# Nanobody designs against a molybdopterin synthase sulfur carrier subunit

Target, a bacterial molybdopterin synthase sulfur carrier subunit: MTVKVRFFAVLRERTGVSSTVLTFEGSPSVHEAWQLLQQQYPVLGPFSECVTFAVNREYVNQHHRLHDGDELALIPPVSGGCDREVQ

Starting nanobody, numbered sequentially rather than by an antibody scheme: QVQLQESGGGVVGPGGSLRLACAFSGRTFSDYIMAWFRQTPGEERDFVAAISPSGGLRSYGDFVEGRFTITRDNAKNTVNLQMNFLKPEDTADYYCAAADAREEIVEYDYWGQGTQVTVSS

Predicted starting complex, target first:
Amino acid sequence: MTVKVRFFAVLRERTGVSSTVLTFEGSPSVHEAWQLLQQQYPVLGPFSECVTFAVNREYVNQHHRLHDGDELALIPPVSGGCDREVQ
Amino acid sequence: QVQLQESGGGVVGPGGSLRLACAFSGRTFSDYIMAWFRQTPGEERDFVAAISPSGGLRSYGDFVEGRFTITRDNAKNTVNLQMNFLKPEDTADYYCAAADAREEIVEYDYWGQGTQVTVSS
């Protein structure tokens, strides 16, 4: 089973790729996927508190379960970063 | 404390296969994200593969191109890397790493000593 991960805006710039693929068994959560992606792309770590998740173009929270063929979008804030001072 | 011991490295011809193993001890293995990294002298460490605590989710570095498979056996406290269709570019020291998935900041706090893989033409 696979999930396609899409990186948008600054996340695409920082990772250097527009997408990647995760393989899985069972029903992993978006949270588990985010943790694993940070291990592959450490530059994602600073965005943990401000990244928005969407699955198949619908916003979801970190507890959402992923299914085969899902597309997980990682959407940073419009300002392009999760800076130390968020106002 | 966590201890990691890699094994299974060696010398193989191009197109060959090797299976790396990493033994984990000291804490509850099923709480850890496990990963493989590799490094050649004078270069930065490259991400190879990672596997979630349950084994249900896996990711691979782009250079893997479907040639490697990471697995874990939580009953035996081991993680493996099956490496197929090896190329000379895969020659490196391969390191097992562990990160506590329960922590707010998930970092690889524990590393093995490495196992050398050499793909000679």

Every structure and outcome here is a computed prediction, and none rests on a binding measurement.

## CDR2 and CDR3 along the target helix

The A50→R + R58→N variant is predicted to be a much weaker binder than the parent sequence, here the starting nanobody. In the parent's CDR2, A50 rests against target L36, and R58 makes a backbone hydrogen bond with target T23. The variant has no reliable pose. A long, charged arginine may fit poorly beside the leucine, but the two edits cannot be separated.

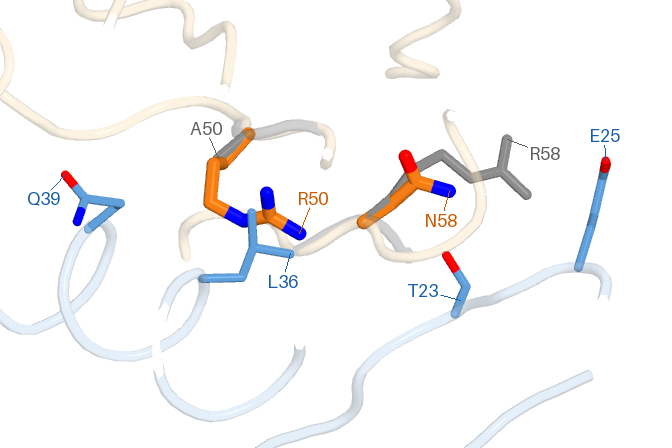
A50→R + R58→N laid onto the parent's pose near target T23, E25, L36 and Q39, with old side chains gray, new ones orange and target residues blue. The close-ups each come from a single predicted structure, whose polar contacts are dashed; only those that persist from model to model count as bonds in the text.

Judged against the parent sequence, S52→G + A101→L confers greatly diminished predicted binding. S52 in CDR2 only grazes target L36, while the backbone of A101 in CDR3 hydrogen bonds to target Q35. The model cannot place the variant with confidence. Glycine could loosen CDR2, or leucine could crowd the helix.

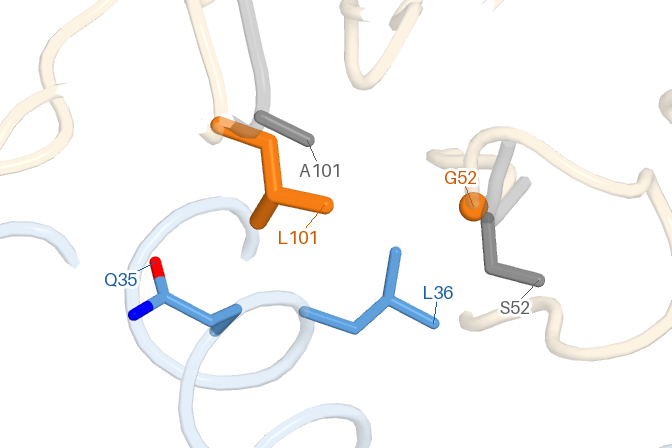
A101→L + S52→G, shown with target Q35 and L36.

The E103→S variant is expected to keep about the affinity of the parent sequence, which stays in place. E103 in CDR3 has no lasting contact with the target. The serine brushes target Q35, and binder V106 now packs against that glutamine too. The charge at this peripheral position seems to matter little.

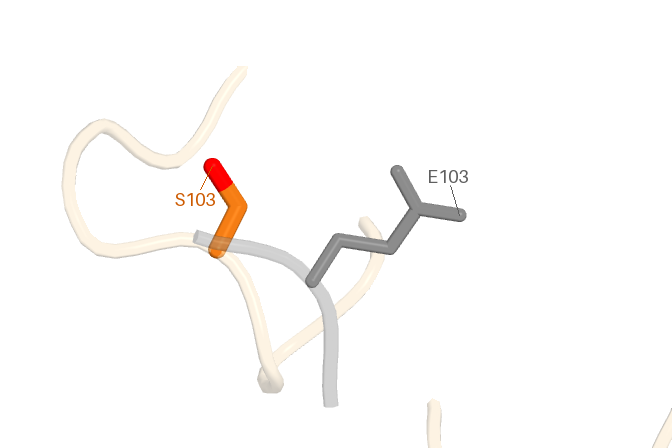
E103→S, with no target residue close enough to be drawn.

## The CDR2 strand and its neighbours

In the G56→R variant, the modelled interaction with the target is preserved, and the edit is not kept. The arginine retains the glycine's backbone hydrogen bond with target E25 and adds a salt bridge to target E32, but it also approaches the positive charge of target R65. Binder S59 gains a hydrogen bond to target Q40, while binder L57 loses its packing on target L36. These gains and losses may cancel.

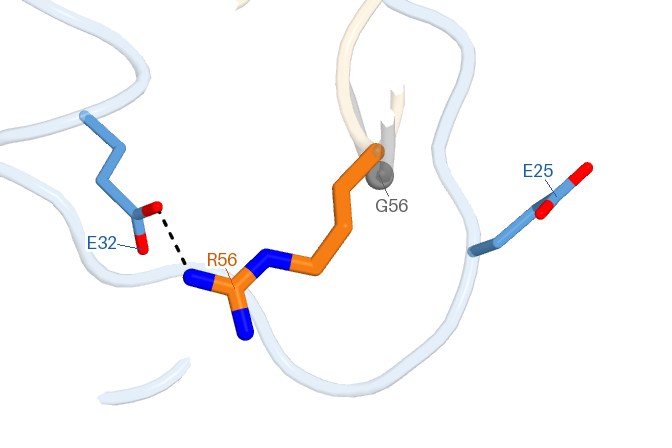
G56→R, shown with target E25 and E32.

The G56→Y + R58→T + V106→D variant is predicted to bind far less strongly than the parent sequence. In the parent, G56 and R58 pair through their backbones with target E25 and T23, and V106 both packs against target Q39 and makes a backbone hydrogen bond to it. No dependable pose emerges. A bulky ring in CDR2 or a new negative charge against the helix could be responsible, but neither is tested alone.

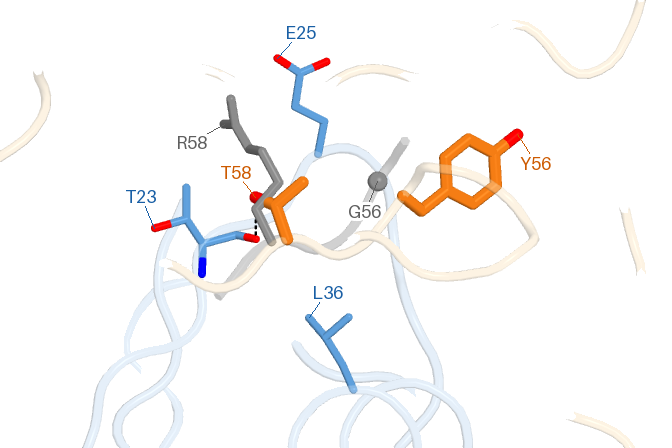
The G56→Y and R58→T edits, shown with target T23, E25 and L36.

The I51→V + L57→F + R58→Y variant is modelled as a much weaker binder than the parent sequence. I51 makes only glancing contact with target L36, and R58 holds the backbone pairing with target T23. L57 is more enclosed, nestling among target L22, F24, P28, E32, A33 and L36. The variant's placement is uncertain, and one plausible cause is that this largely hydrophobic pocket cannot take a rigid phenyl ring.

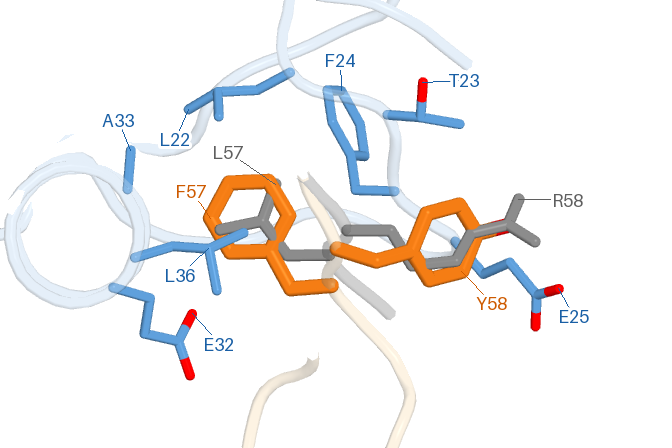
The L57→F and R58→Y edits, shown with target L22, T23, F24, E25, E32, A33 and L36.

Judged against the parent sequence, S59→K confers no real change in predicted binding and is not carried forward. The serine packs only on target L36. The lysine reaches much further, lying along target T20, V21, L22, L36 and Q40 and hydrogen bonding to T20 and Q40. Binder V106 gains packing on target Q35, but framework residue Y60 loses its backbone hydrogen bond to Q40. That loss, or the cost of ordering a flexible side chain, may offset the added contacts.

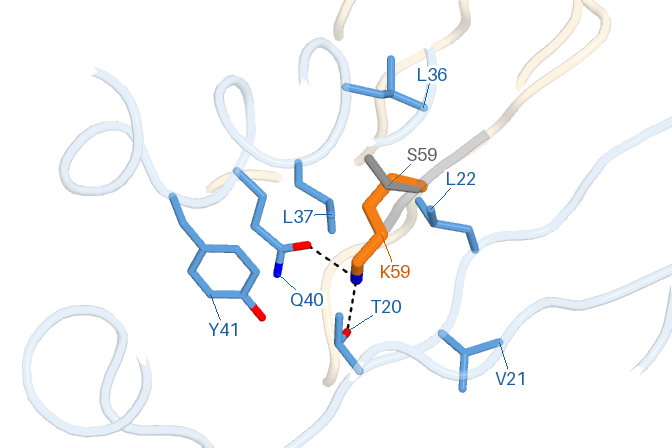
S59→K, shown with target T20, V21, L22, L36, L37, Q40 and Y41.

The I51→L + Y108→F variant is expected to match the affinity of the parent sequence, so neither edit is kept. Leucine at 51 skims target L36 just as isoleucine does. In CDR3, phenylalanine preserves the tyrosine's packing on target Q39, and binder V106 picks up contact with target Q35. The ring at 108 appears sufficient without its hydroxyl.

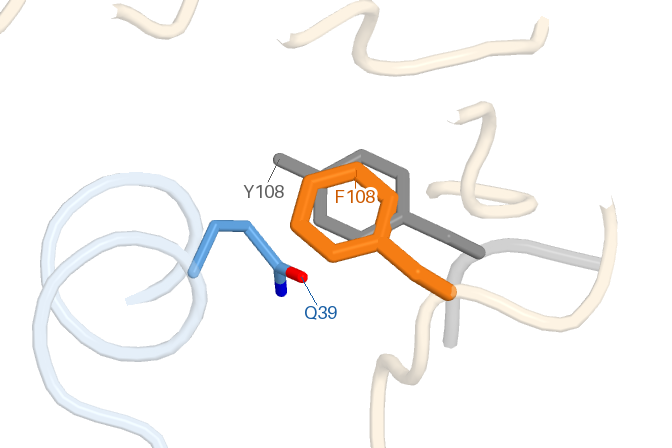
The Y108→F edit, shown with target Q39.

In the I51→V variant, the predicted interaction is preserved, and the parent sequence stands. Valine keeps the same faint contact with target L36, so all three aliphatic side chains tried here seem to serve. The result also suggests that the earlier loss with I51→V + L57→F + R58→Y comes from position 57, position 58 or the combination.

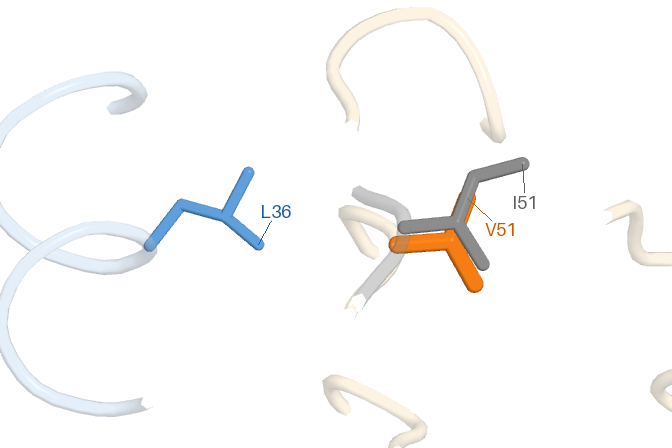
I51→V, shown with target L36.

The A50→G + S52→D + S59→N variant probably binds far less strongly than the parent sequence, according to the model. All three original residues border target L36, with A50 and S59 packed against it and S52 at its fringe. The variant does not settle into a trustworthy pose. Removing a methyl group and bringing in a carboxylate and an amide may suit this hydrophobic spot poorly, though no single edit can be blamed.

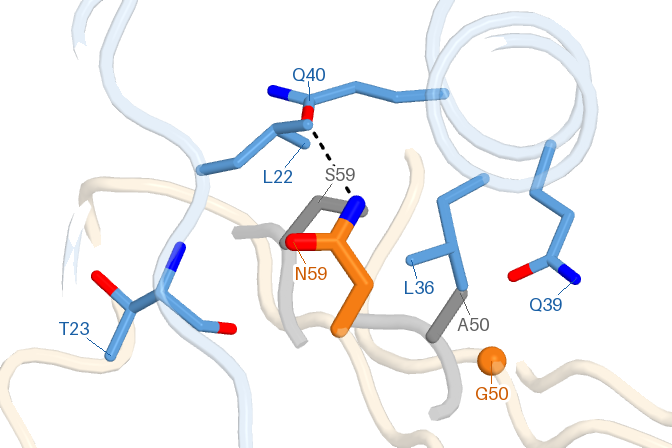
The S59→N and A50→G edits, shown with target L22, T23, L36, Q39 and Q40.

The S54→E + L57→V variant is predicted to be a weaker binder than the parent sequence. S54 lies just within reach of target E32, and L57 fills the pocket between the target's strand and helix. With no reliable pose for the variant, two explanations remain open: glutamate may repel E32, and the shorter valine may leave the pocket underfilled.

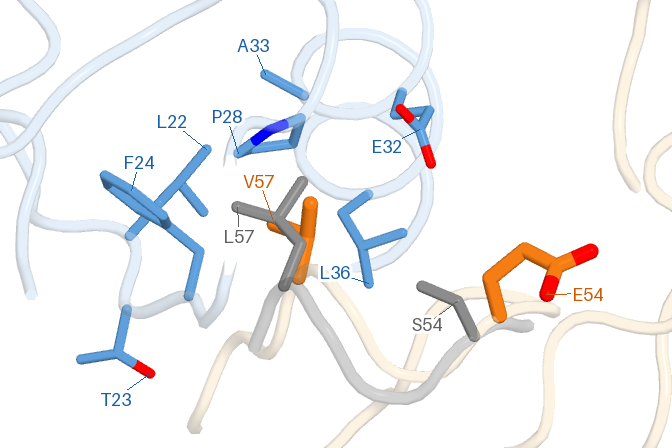
L57→V + S54→E, shown with target L22, T23, F24, P28, E32, A33 and L36.

## The CDR2 tip and CDR3

Judged against the parent sequence, G55→S confers improved predicted binding. The glycine at the tip of CDR2 makes no steady contact with the target. Serine packs against target P28 and forms a backbone hydrogen bond with target G26, while the bond between binder G56 and target E25 is lost. A side chain here probably gives the tip some purchase on the target's loop. This design becomes the parent sequence.

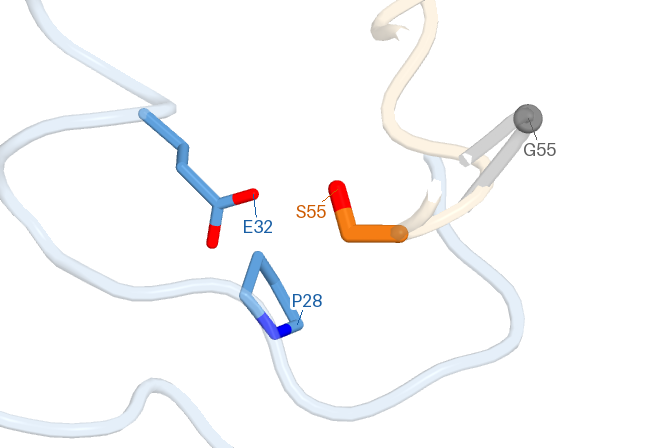
G55→S, with the old binder laid onto the new pose, shown with target P28 and E32.

The A99→S + V106→L variant is expected to gain affinity over the new parent sequence. Both edits lie in CDR3. Position 99 only grazes target Q39, before and after. V106 in this parent touches target Q35 and Q39 lightly, whereas the longer leucine packs against Q35. Binder E104 also no longer sits near the like charge of target E49. Either change could help, and both edits are carried forward without being separated.

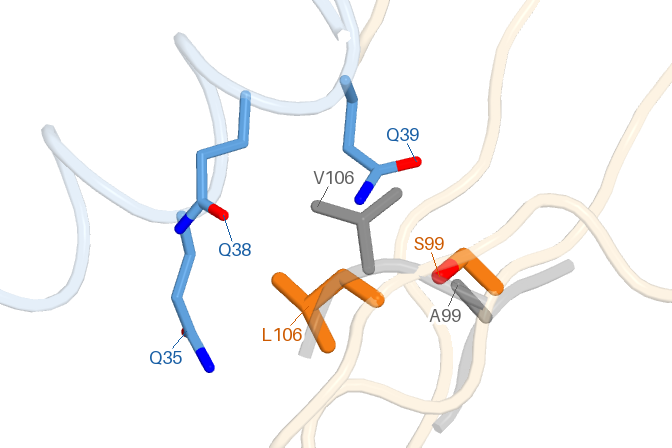
V106→L + A99→S, shown with target Q35, Q38 and Q39.

In the S54→R + S55→Y + L106→S variant, the modelled interaction with the target is greatly strengthened. R54 turns a marginal contact with target E32 into a salt bridge, despite the nearby positive charge of target R65. Where S55 packs only on target P28, Y55 spreads across target G26, S27, P28 and E32 and makes a backbone hydrogen bond with target E25. A broad ring is a natural match for such a glycine- and proline-containing surface.

In CDR3, S106 trades the leucine's packing on target Q35 for a backbone hydrogen bond to target Q39. Binder R58 gains packing on target T23, while binder A50 and L57 lose contact with target L36 and A33, respectively. The gain belongs to the edits as a group, and all three enter the parent sequence.

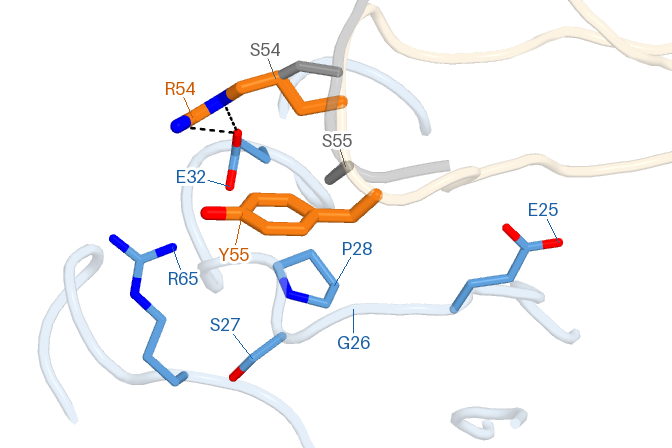
The S55→Y and S54→R edits, shown with target E25, G26, S27, P28, E32 and R65.

The Y55→G variant is predicted to bind far less strongly than this parent sequence. Glycine gives up all of the tyrosine's contacts with the target loop and E32. The older arrangement returns: binder G56 bonds to target E25, binder A50 and L57 regain target L36 and A33, and binder R58 stops packing on target T23. Those recovered contacts do not compensate. Because R54 and S106 are still present, this design isolates Y55 as a major contributor, and the tyrosine stays.

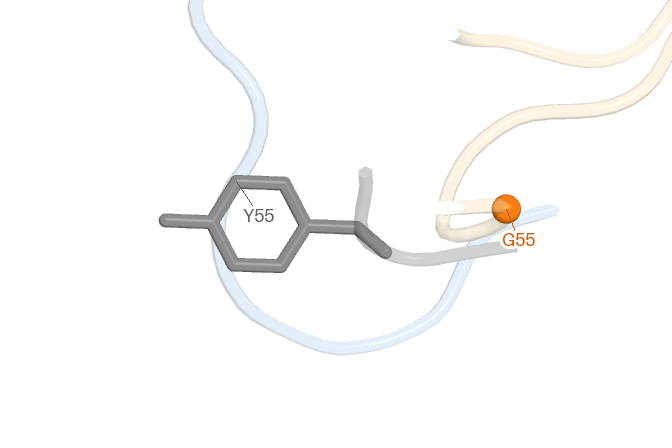
Y55→G, with the old binder laid onto the new pose and no target residue close enough to be drawn.

## Either side of the CDR2 tip

The S52→M + R58→T + E107→Y variant is no different from the parent sequence in predicted binding, and is not adopted. Methionine packs on target E32, Q35 and L36, where serine only skims E32 and L36. Binder S59 gains packing on L36, but I33 in CDR1 loses Q35. T58 keeps the backbone bond with target T23 without the arginine's packing, so the pairing does not require arginine. In CDR3, Y107 loses the glutamate's faint contact with target Q39. The exchanges appear to balance.

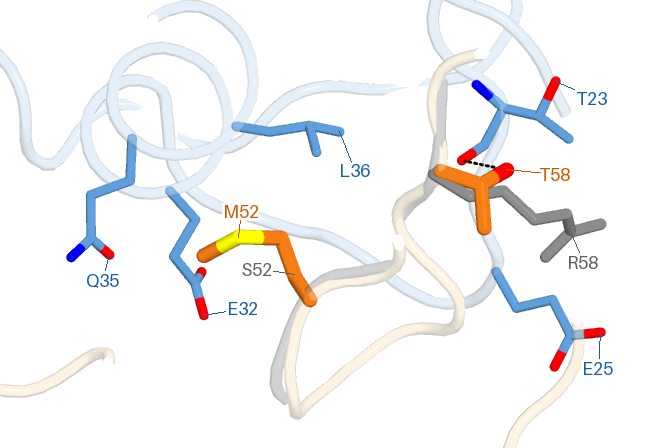
The R58→T and S52→M edits, shown with target T23, E25, E32, Q35 and L36.

Judged against the parent sequence, G56→K confers essentially no change in computed binding and is left out. The glycine now lies loosely beside target T23 and F24. Lysine packs against target E25 and forms a salt bridge with it, while binder R58 loses its packing on T23. As with arginine at this position, a new salt bridge brings no net benefit, perhaps because another contact is displaced each time.

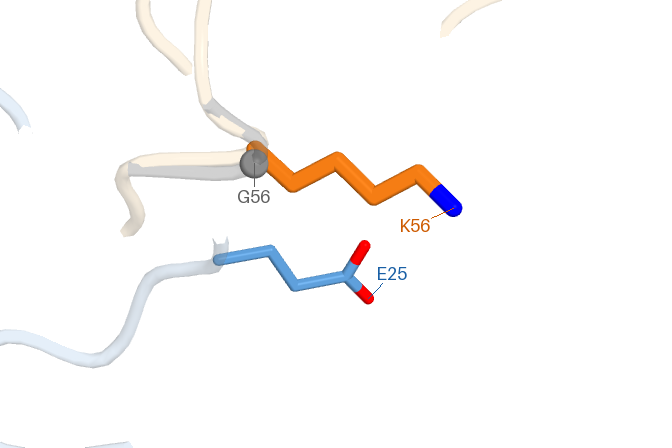
G56→K, shown with target E25.

The S52→K + R54→S + A101→G variant is expected to lose much of the parent sequence's affinity. In the parent, S52 sits at the edge of target E32 and L36, R54 forms the salt bridge with E32, and the A101 backbone bonds to target Q35. The variant cannot be placed reliably. Losing the bridge, putting a charge beside L36 and making CDR3 more flexible are all possible causes.

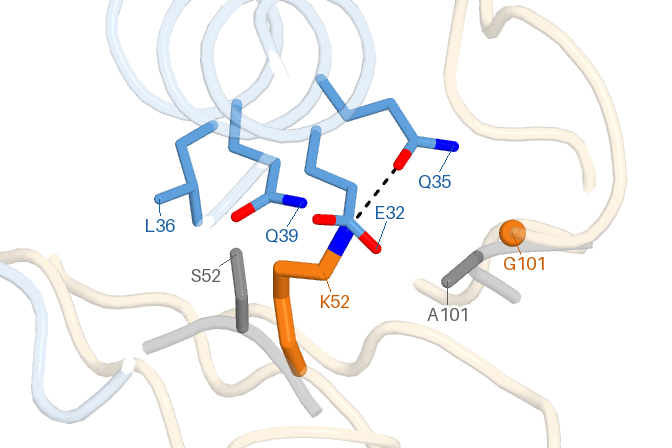
The S52→K and A101→G edits, shown with target E32, Q35, L36 and Q39.

## What the target wants from a binder

The best design overall comes from the S54→R + S55→Y + L106→S step. It differs from the start by S54→R + G55→Y + A99→S + V106→S and is predicted to bind far more strongly, with a confidently modelled interface.

Final sequence: QVQLQESGGGVVGPGGSLRLACAFSGRTFSDYIMAWFRQTPGEERDFVAAISPRYGLRSYGDFVEGRFTITRDNAKNTVNLQMNFLKPEDTADYYCAASDAREEISEYDYWGQGTQVTVSS

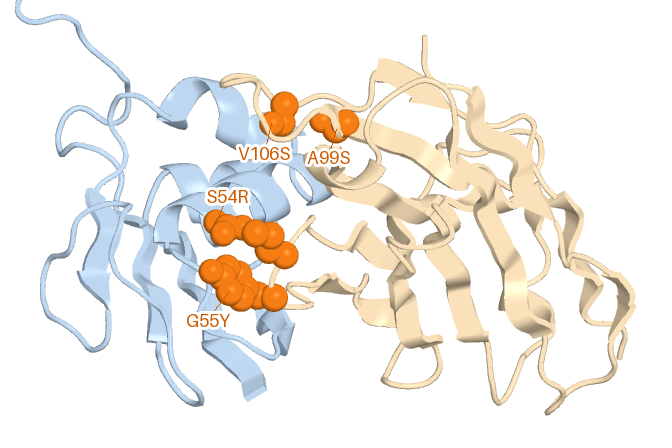
The whole final complex, with the target pale blue, the binder pale orange and the side chains that differ from the start as orange spheres.

The predictions favor an interface centred on CDR2. The clearest preference is for tyrosine at binder position 55, covering target G26, S27 and P28. Beside it, arginine at 54 pairs with target E32, though its contribution is not isolated. Leucine at 57 fills the pocket formed by target L22, F24, P28, E32 and L36, and the backbone at 58 pairs with target T23.

Along the helix, the favored design packs binder I33, F47 and Y108 against target Q39. Its backbone at 60, 101 and 106 hydrogen bonds to target Q40, Q35 and Q39, respectively, and binder S59 also bonds to Q40.

The predictions argue against glycine at 55. With less certainty, since these edits come only in combinations, they also disfavor replacing L57, A50 or A101, charging position 52, and placing acids at 54 or 106. Conservative swaps at 51 and 108, serine at 103, and basic side chains at 56 or 59 are tolerated but bring no predicted gain.